The starting design is a 66-residue helical minibinder set against a WbuC-family cupin fold metalloprotein from Helicobacter.

Target sequence: MMKEFKQDNNAKSLTFYFNKKKKFSLIGKKHIEFLCKMVRKRRQSCRICLHNDSEDTLHNMIIAHPKNIYIRPHKNPYNAKAYHIIKGAMRIIGIEDNGNKIFDLVINKKHKVLRLEPNVYLLLIPKTNIVVFQEIALGPFRREGENSQVYAPFSPEDTNQIAVKHFITKYTKEKNAR

Starting binder: MTATERYLAKLEEYRKKYPPVAQSPNFRRQLEEARRSSSPKYRAIVLRDWVRFIDKNGPDAAEFYR

Predicted structure:
């Protein structure tokens, strides 16, 4: 498995690309098992990028998250994206720019594919010990500027776990009364 | 006045109006990061969303900055 990949040592997350360029990238059971093994070992998110680099016009990522990870809410202001669940379940909360929750849904084996329109902050909450899904997004990716991810200004950074717990509790509770 | 300048002016007004927001280290750090961005579009989006969040939540916005 690791022989097929090269790790991007400049990425903040565990990020792998296929080592050899081919006209296709094919994900099977062994790749899903690799992601799950890495998540269990490192207790952090892991992804395999099927696109060649950040300049590619179509980004396909196979992403695994452990339960209890905080993924700071972010949006693409201009481009839609899609999620396709592969294993487990994930709650997805949409938050508009003023902080109002506008949707709260779960992708799982019954509701496997989700398209998300642009300009909505997305709070992702894994619901199973490991969740594995494909994210499809338009590139090129830029750290800043056109087609970059914008983090919600009202969301806490992961260095403040007290604030993170409060933030998560607030948005997971609003579903029940309001 | 550019959109960025208008949003910055509004945020300064809110710093004065809502002391708990003004006292947040996270507020100051994030504002400075937005000012340093080389992308006018990115900067305007972040600042606008921040203004809109504080507009809705008033002093309670401080609960989210640390």
């Amino acid at each position: 498995m690791m022989k097929e990949f090269k790790q991007d040592n400049n990425a903040k997350s565990l990020t792998f690309y296929f080592n050899k360029k081919k006209k296709f990238s094919l994900i099977g059971k062994k790749h899903i098992e690799f992601l799950c093994k890495m998540v269990r070992k490192r207790r952090q998110s892991c992804r395999i990028c099927l696109h060649n680099d950040s300049e590619d016009t179509l980004h396909n990522m196979i992403i695994a998250h452990p339960k209890n990870i905080y993924i700071r809410p972010h949006k693409n202001p201009y481009n839609a994206k899609a999620y396709h669940i592969i294993k487990g379940a994930m709650r997805i909360i949409g938050i508009e720019d003023n902080g109002n929750k506008i949707f709260d849904l779960v992708i799982n084996k019954k509701h496997k594919v989700l398209r998300l329109e642009p300009n909505v902050y997305l709070l992702l909450i894994p619901k199973t010990n490991i969740v594995v899904f494909q994210e499809i997004a338009l590139g090129p990716f830029r750290r800043e500027g056109e087609n970059s991810q914008v983090y919600a200004p009202f969301s806490p950074e992961d260095t403040n776990q007290i604030a993170v717990k409060h933030f998560i509790t607030k948005y997971t509770k609003e579903k029940n009364a309001r | 006045m550019t959109a960025t300048e208008r949003y910055l002016a509004k945020l300064e007004e809110y710093r004065k109006k809502y002391p708990p927001v003004a006292q947040s280290p996270n507020f100051r750090r994030q504002l400075e990061e937005a000012r340093r961005s080389s992308s006018p579009k990115y900067r305007a989006i972040v600042l606008r969303d921040w203004v809109r969040f504080i507009d809705k939540n008033g002093p309670d916005a401080a609960e989210f900055y640390r």

The binder's fourth helix lies across a mostly looped surface, with Ile45, Trp50 and Phe53 against target Pro77, Pro153 and Phe154, respectively, and Asp49 paired with target Lys75. Its third helix reaches target Glu157, and its fifth meets a target helix around His166. All structures and binding effects here are computed rather than measured, so they may be mistaken.

What happens if we shorten the binder's glutamate 63 to aspartate, in the fifth helix? Predicted binding is about the same. The hydrogen bond to target His166 goes, and Asp63 only grazes target Lys170, so that bond seems dispensable.

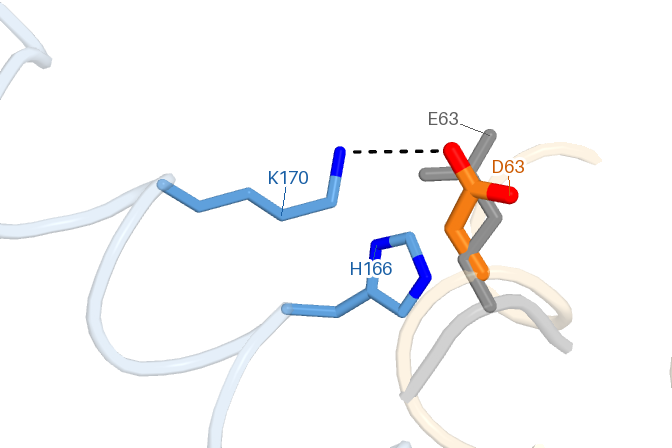
Glutamate 63 to aspartate beside target His166 and Lys170, with the old side chain gray, the new one orange and target residues blue. Here and below, any dashes link polar atoms that lie close in one sampled model; only those that persist from model to model count as bonds in the text.

And if we reverse the charge, taking glutamate 63 to lysine? Again, predicted binding hardly moves. Lys63 merely brushes target His166, while binder Tyr65 gains a hydrogen bond to the backbone of target Pro153. Either charge appears acceptable here, and we keep the starting design.

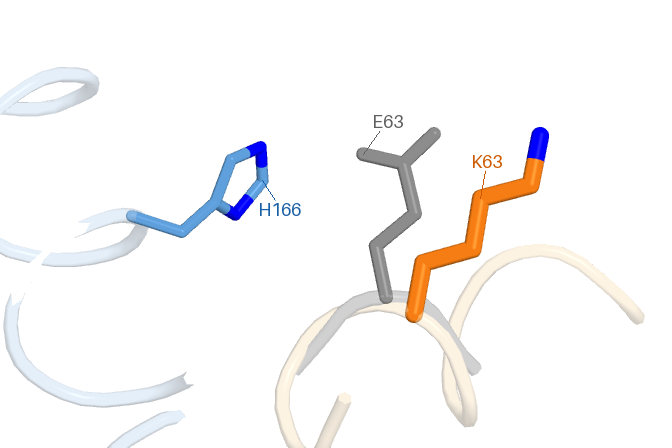
Glutamate 63 to lysine, with target His166.

How does the binder take glutamine 30 to phenylalanine, in the third helix, together with aspartate 49 to asparagine, in the fourth? It is predicted to bind worse, and its placement becomes uncertain. Asp49 has a salt bridge to target Lys75 and a hydrogen bond to target Tyr121; Gln30 sits loosely near target Arg72. Either the lost charge or the bulky ring could be responsible.

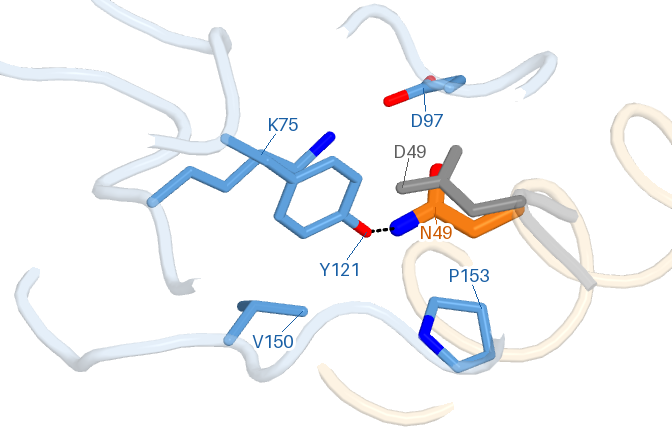
Aspartate 49 to asparagine, with target Lys75, Asp97, Tyr121, Val150 and Pro153.

What about glutamine 30 to glutamate, with arginine 66 to alanine at the binder's tail? The prediction is essentially unchanged. Glu30 forms a salt bridge with target Arg72 and rests on Pro153, while residue 66 stays marginal. A new charge pair does not guarantee a net gain, and neither mutation is kept.

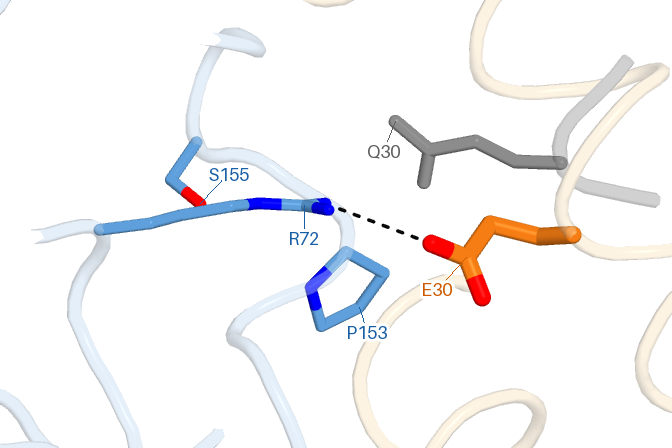
Glutamine 30 to glutamate, with target Arg72, Pro153 and Ser155.

Suppose we change phenylalanine 53 to lysine, in the fourth helix: what follows? The binder is predicted to bind worse. Phe53 nestles against target Asn98, Gly99 and Phe154, whereas the lysine variant finds no reliable position. A flexible, charged chain is probably a poor substitute for a ring on this patch.

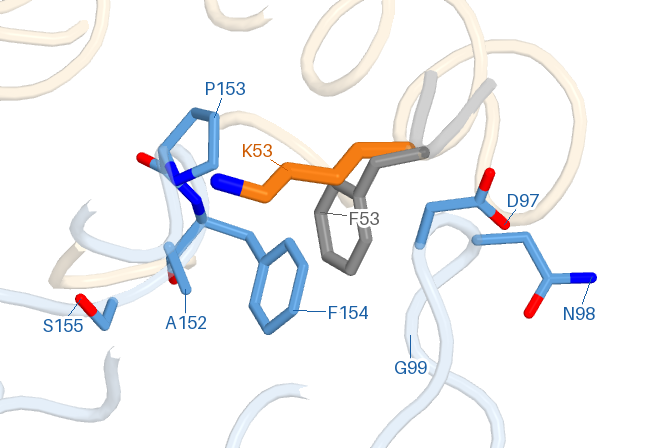
Phenylalanine 53 to lysine, laid onto the earlier design's pose, with target Asp97, Asn98, Gly99 and Ala152 through Ser155.

What comes of glutamate 33 to glycine, in the third helix, and isoleucine 45 to valine, in the fourth? This pair is predicted to bind better and becomes the current lead. Gly33 removes a negative charge from beside target Glu157. Val45 keeps target Pro77 and Val150 and adds Tyr78, which binder Lys41 now meets too. Less repulsion and a closer fit are both plausible, and this round cannot separate them.

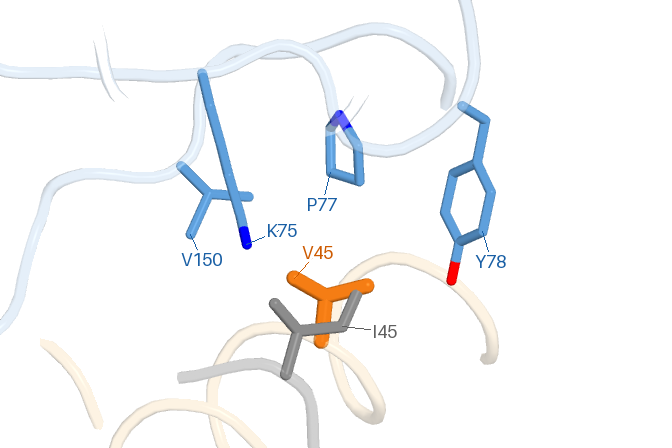
Isoleucine 45 to valine, with target Lys75, Pro77, Tyr78 and Val150.

Where do threonine 4 to serine, in the first helix, and lysine 41 to arginine, in the fourth, take us? To a design predicted to bind better, so both are carried forward. Residue 4 makes no lasting contact in either form. Arg41 retains the packing and backbone hydrogen bond to target Tyr78 and adds a salt bridge to Glu146. Arginine's longer reach is the likely explanation, though it is not tested alone.

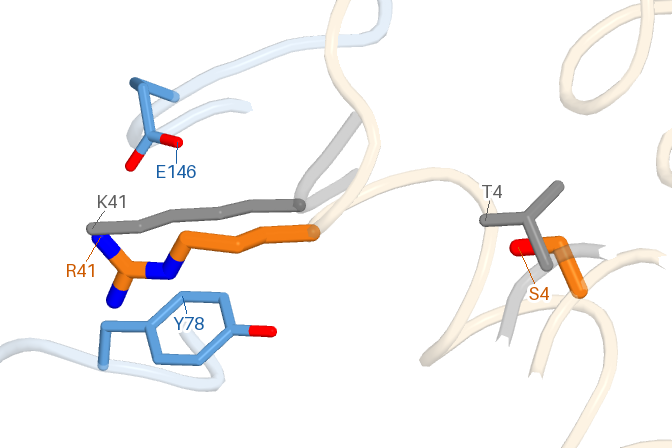
Lysine 41 to arginine and threonine 4 to serine, with target Tyr78 and Glu146.

What does glutamine 30 to leucine do on its own? The binder is predicted to bind far worse. Gln30 only skims target Arg72, Tyr151 and Ala152, yet with leucine the complex has no dependable arrangement. Such light contacts do not explain so large a drop, but the earlier tolerance of glutamate suggests that this spot prefers a polar side chain.

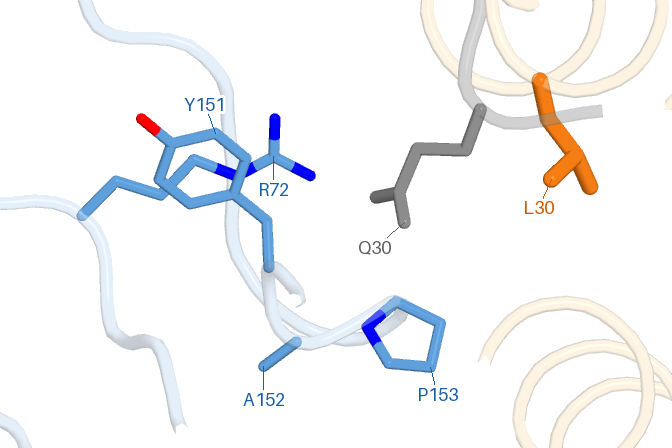
Glutamine 30 to leucine, with target Arg72, Tyr151, Ala152 and Pro153.

How do arginine 36 to lysine, in the third helix, and aspartate 49 to isoleucine fare together? They are predicted to bind worse than the current lead. Lys36 loses the salt bridge to target Glu144. Ile49 still touches target Pro153 but gives up Lys75 and Tyr121, and binder Arg52 loses its pairing with target Asp97. The cost could come from either site.

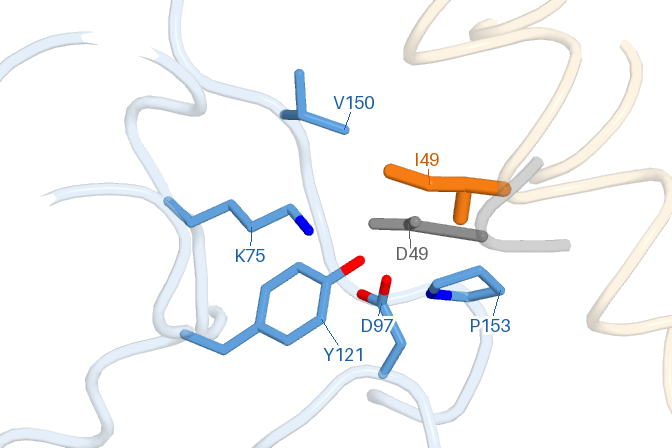
Aspartate 49 to isoleucine, with target Lys75, Asp97, Tyr121, Val150 and Pro153.

What if we take arginine 29 to lysine, in the third helix, and arginine 43 to lysine, in the fourth? Predicted binding stays about level, and the current lead stands. The salt bridge from residue 29 to target Glu157 fades to a glancing touch, and residue 43 has no steady partner either way. That bridge appears to be one the binder can spare.

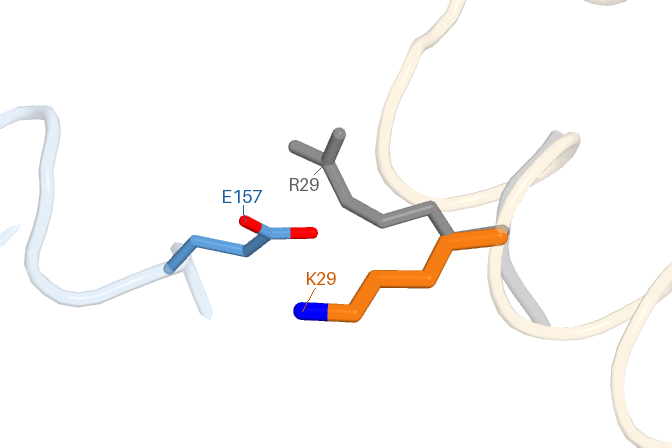
Arginine 29 to lysine, with target Glu157.

What happens when glutamine 30 to leucine is joined by asparagine 57 to arginine, in the fourth helix? The design is predicted to bind far worse. Asn57 lies lightly against target Asn98, and the variant cannot be placed with confidence. Leu30 does comparable harm alone, so we learn only that Arg57 fails to rescue it.

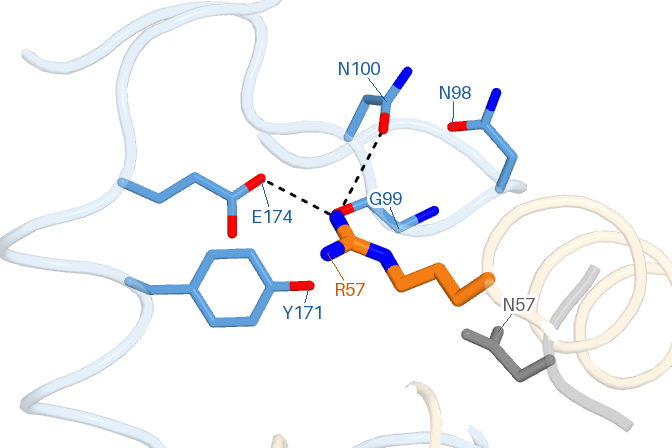
Asparagine 57 to arginine, with target Asn98, Gly99, Asn100, Tyr171 and Glu174.

And asparagine 26 to methionine, in the third helix, with arginine 52 to leucine, in the fourth? This combination is predicted to bind worse. Asn26 hydrogen-bonds to target Arg72 and the backbone of Pro153 and Ser155, where methionine only packs. Leu52 trades a salt bridge with target Asp97 for contact with Asn98. Both put nonpolar chains among polar groups, and either may be the problem.

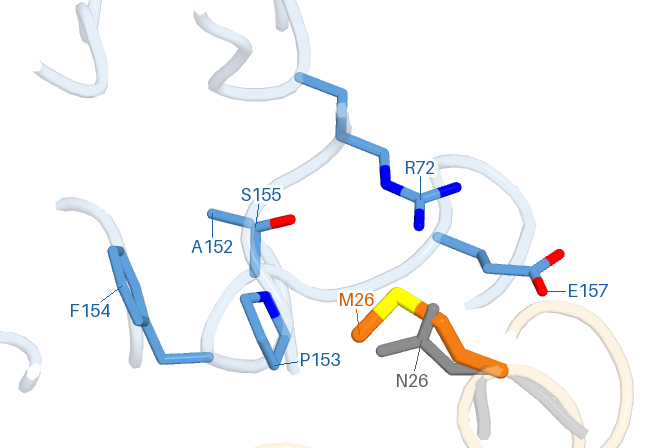
Asparagine 26 to methionine, with target Arg72, Ala152 through Ser155, and Glu157.

What do we get from arginine 36 to isoleucine plus aspartate 49 to glutamine? A binder predicted to bind far worse. No trustworthy pose emerges, so the new contacts are unknown. The mutations remove the charges that pair with target Glu144 and Lys75, and losing both anchors may be more than the interface can absorb.

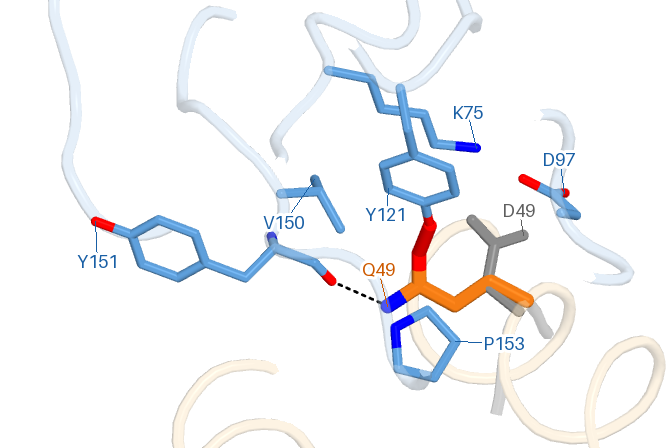
Aspartate 49 to glutamine, with target Lys75, Asp97, Tyr121, Val150, Tyr151 and Pro153.

How about arginine 29 to lysine with aspartate 49 to serine? Together they are predicted to bind worse. Lys29 keeps the bridge to target Glu157 this time. Ser49 hydrogen-bonds to target Asp97 and Tyr121 but loses the bridge to Lys75, and binder Arg36 lets go of target Glu144. Since Lys29 was tolerated earlier, suspicion falls on the missing aspartate.

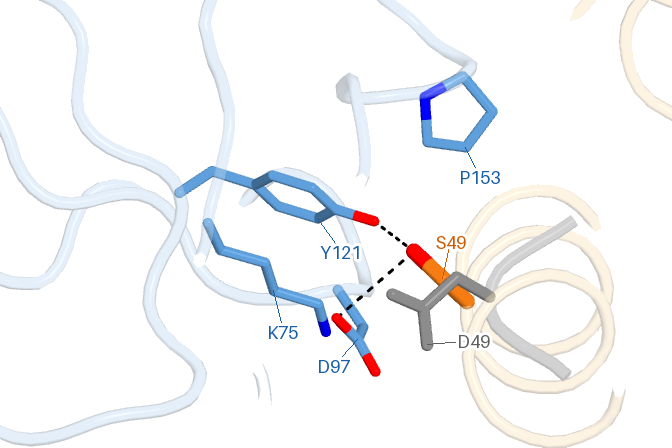
Aspartate 49 to serine, with target Lys75, Asp97, Tyr121 and Pro153.

What is the effect of arginine 36 to phenylalanine alone? It is predicted to bind worse. The salt bridge to target Glu144 disappears, and the ring finds no steady partner. This isolates position 36 and suggests that the bridge matters, which also fits the rounds with lysine and isoleucine there.

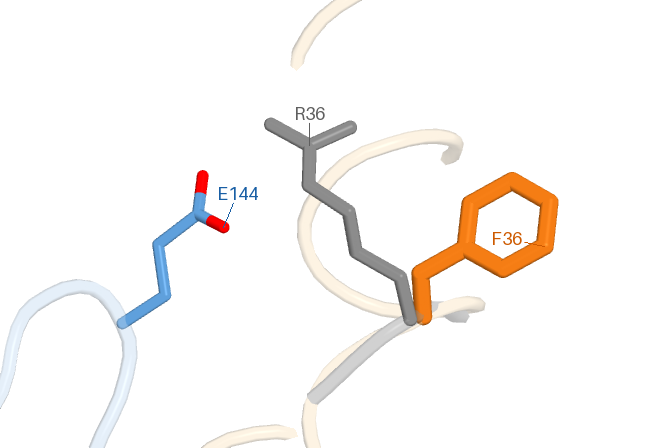
Arginine 36 to phenylalanine, with target Glu144.

What of three mutations across helices three to five: proline 25 to serine, lysine 56 to alanine and glutamate 63 to asparagine? The trio is predicted to bind better and becomes the current lead. Ser25 offers target Glu157 a hydrogen bond that proline cannot. Ala56 stays against target Asn98 but drops the bond to Asn100, and residue 63 has no steady contact before or after. The backbone of binder Tyr65 also bonds to target Asn160. Ser25 is a plausible contributor, but the credit cannot be divided.

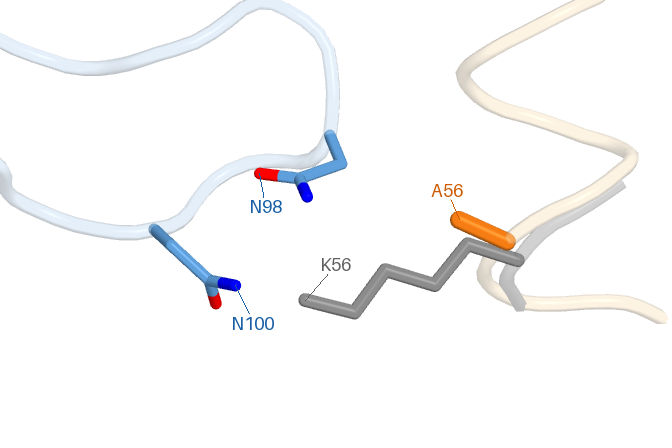
Lysine 56 to alanine, with target Asn98 and Asn100.

What happens if we lengthen asparagine 26 to glutamine? The binder is predicted to bind better, and the mutation is kept. Gln26 gives up the hydrogen bonds to target Arg72, Pro153 and Ser155, retaining only its packing on Glu157. Meanwhile binder Gln30 bonds to the backbone of target Tyr151, binder Arg52 settles against target Asp97, and binder Tyr65 against target Pro153. The gain may come from this wider adjustment, so the lost bonds are a doubtful explanation for the methionine result.

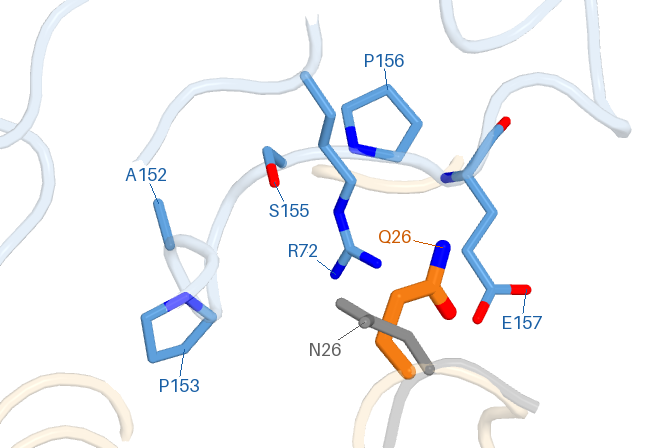
Asparagine 26 to glutamine, with target Arg72, Ala152, Pro153, Ser155, Pro156 and Glu157.

That design is the best overall, predicted to bind far better than the start and with a confidently modelled interface. It carries Ser4, Ser25, Gln26, Gly33, Arg41, Val45, Ala56 and Asn63.

Final binder: MTASERYLAKLEEYRKKYPPVAQSSQFRRQLEGARRSSSPRYRAVVLRDWVRFIDANGPDAANFYR

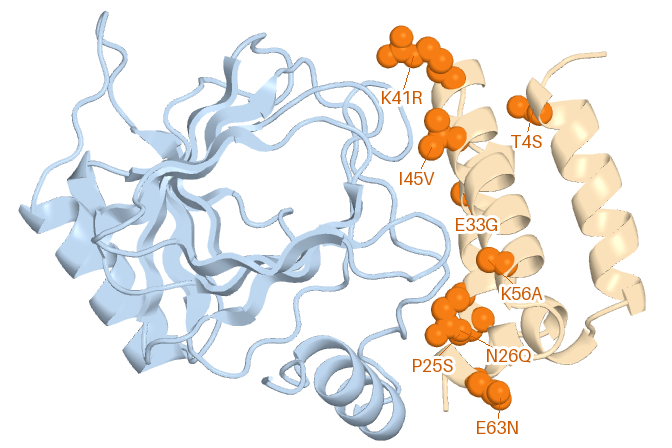
The final complex, with the target pale blue, the binder pale orange and side chains that differ from the start as orange spheres.

So what does this target want? The predictions favor a nonpolar center, with binder Val45 on target Pro77, Tyr78 and Val150, and aromatic rings at binder positions 50, 53, 64 and 65 along target Pro153 and Phe154. Of those rings, only Phe53 is tested. Around the center they favor matched charges: binder Arg36 for target Glu144, Arg41 for Glu146, Arg52 for Asp97, and Asp49 for Lys75 and the hydroxyl of Tyr121. Among these, only Arg36 is tested alone, although every variant lacking Asp49 is predicted to bind worse.

Near target Arg72, Tyr151 and Glu157, the predictions favor polar residues: serine at binder position 25, and glutamine at 26 and 30. Position 63 is permissive, and 29 accepts lysine. They argue against leucine at 30, lysine at 53, replacing Arg36 or Asp49, and, more tentatively, an acid at 33 beside target Glu157.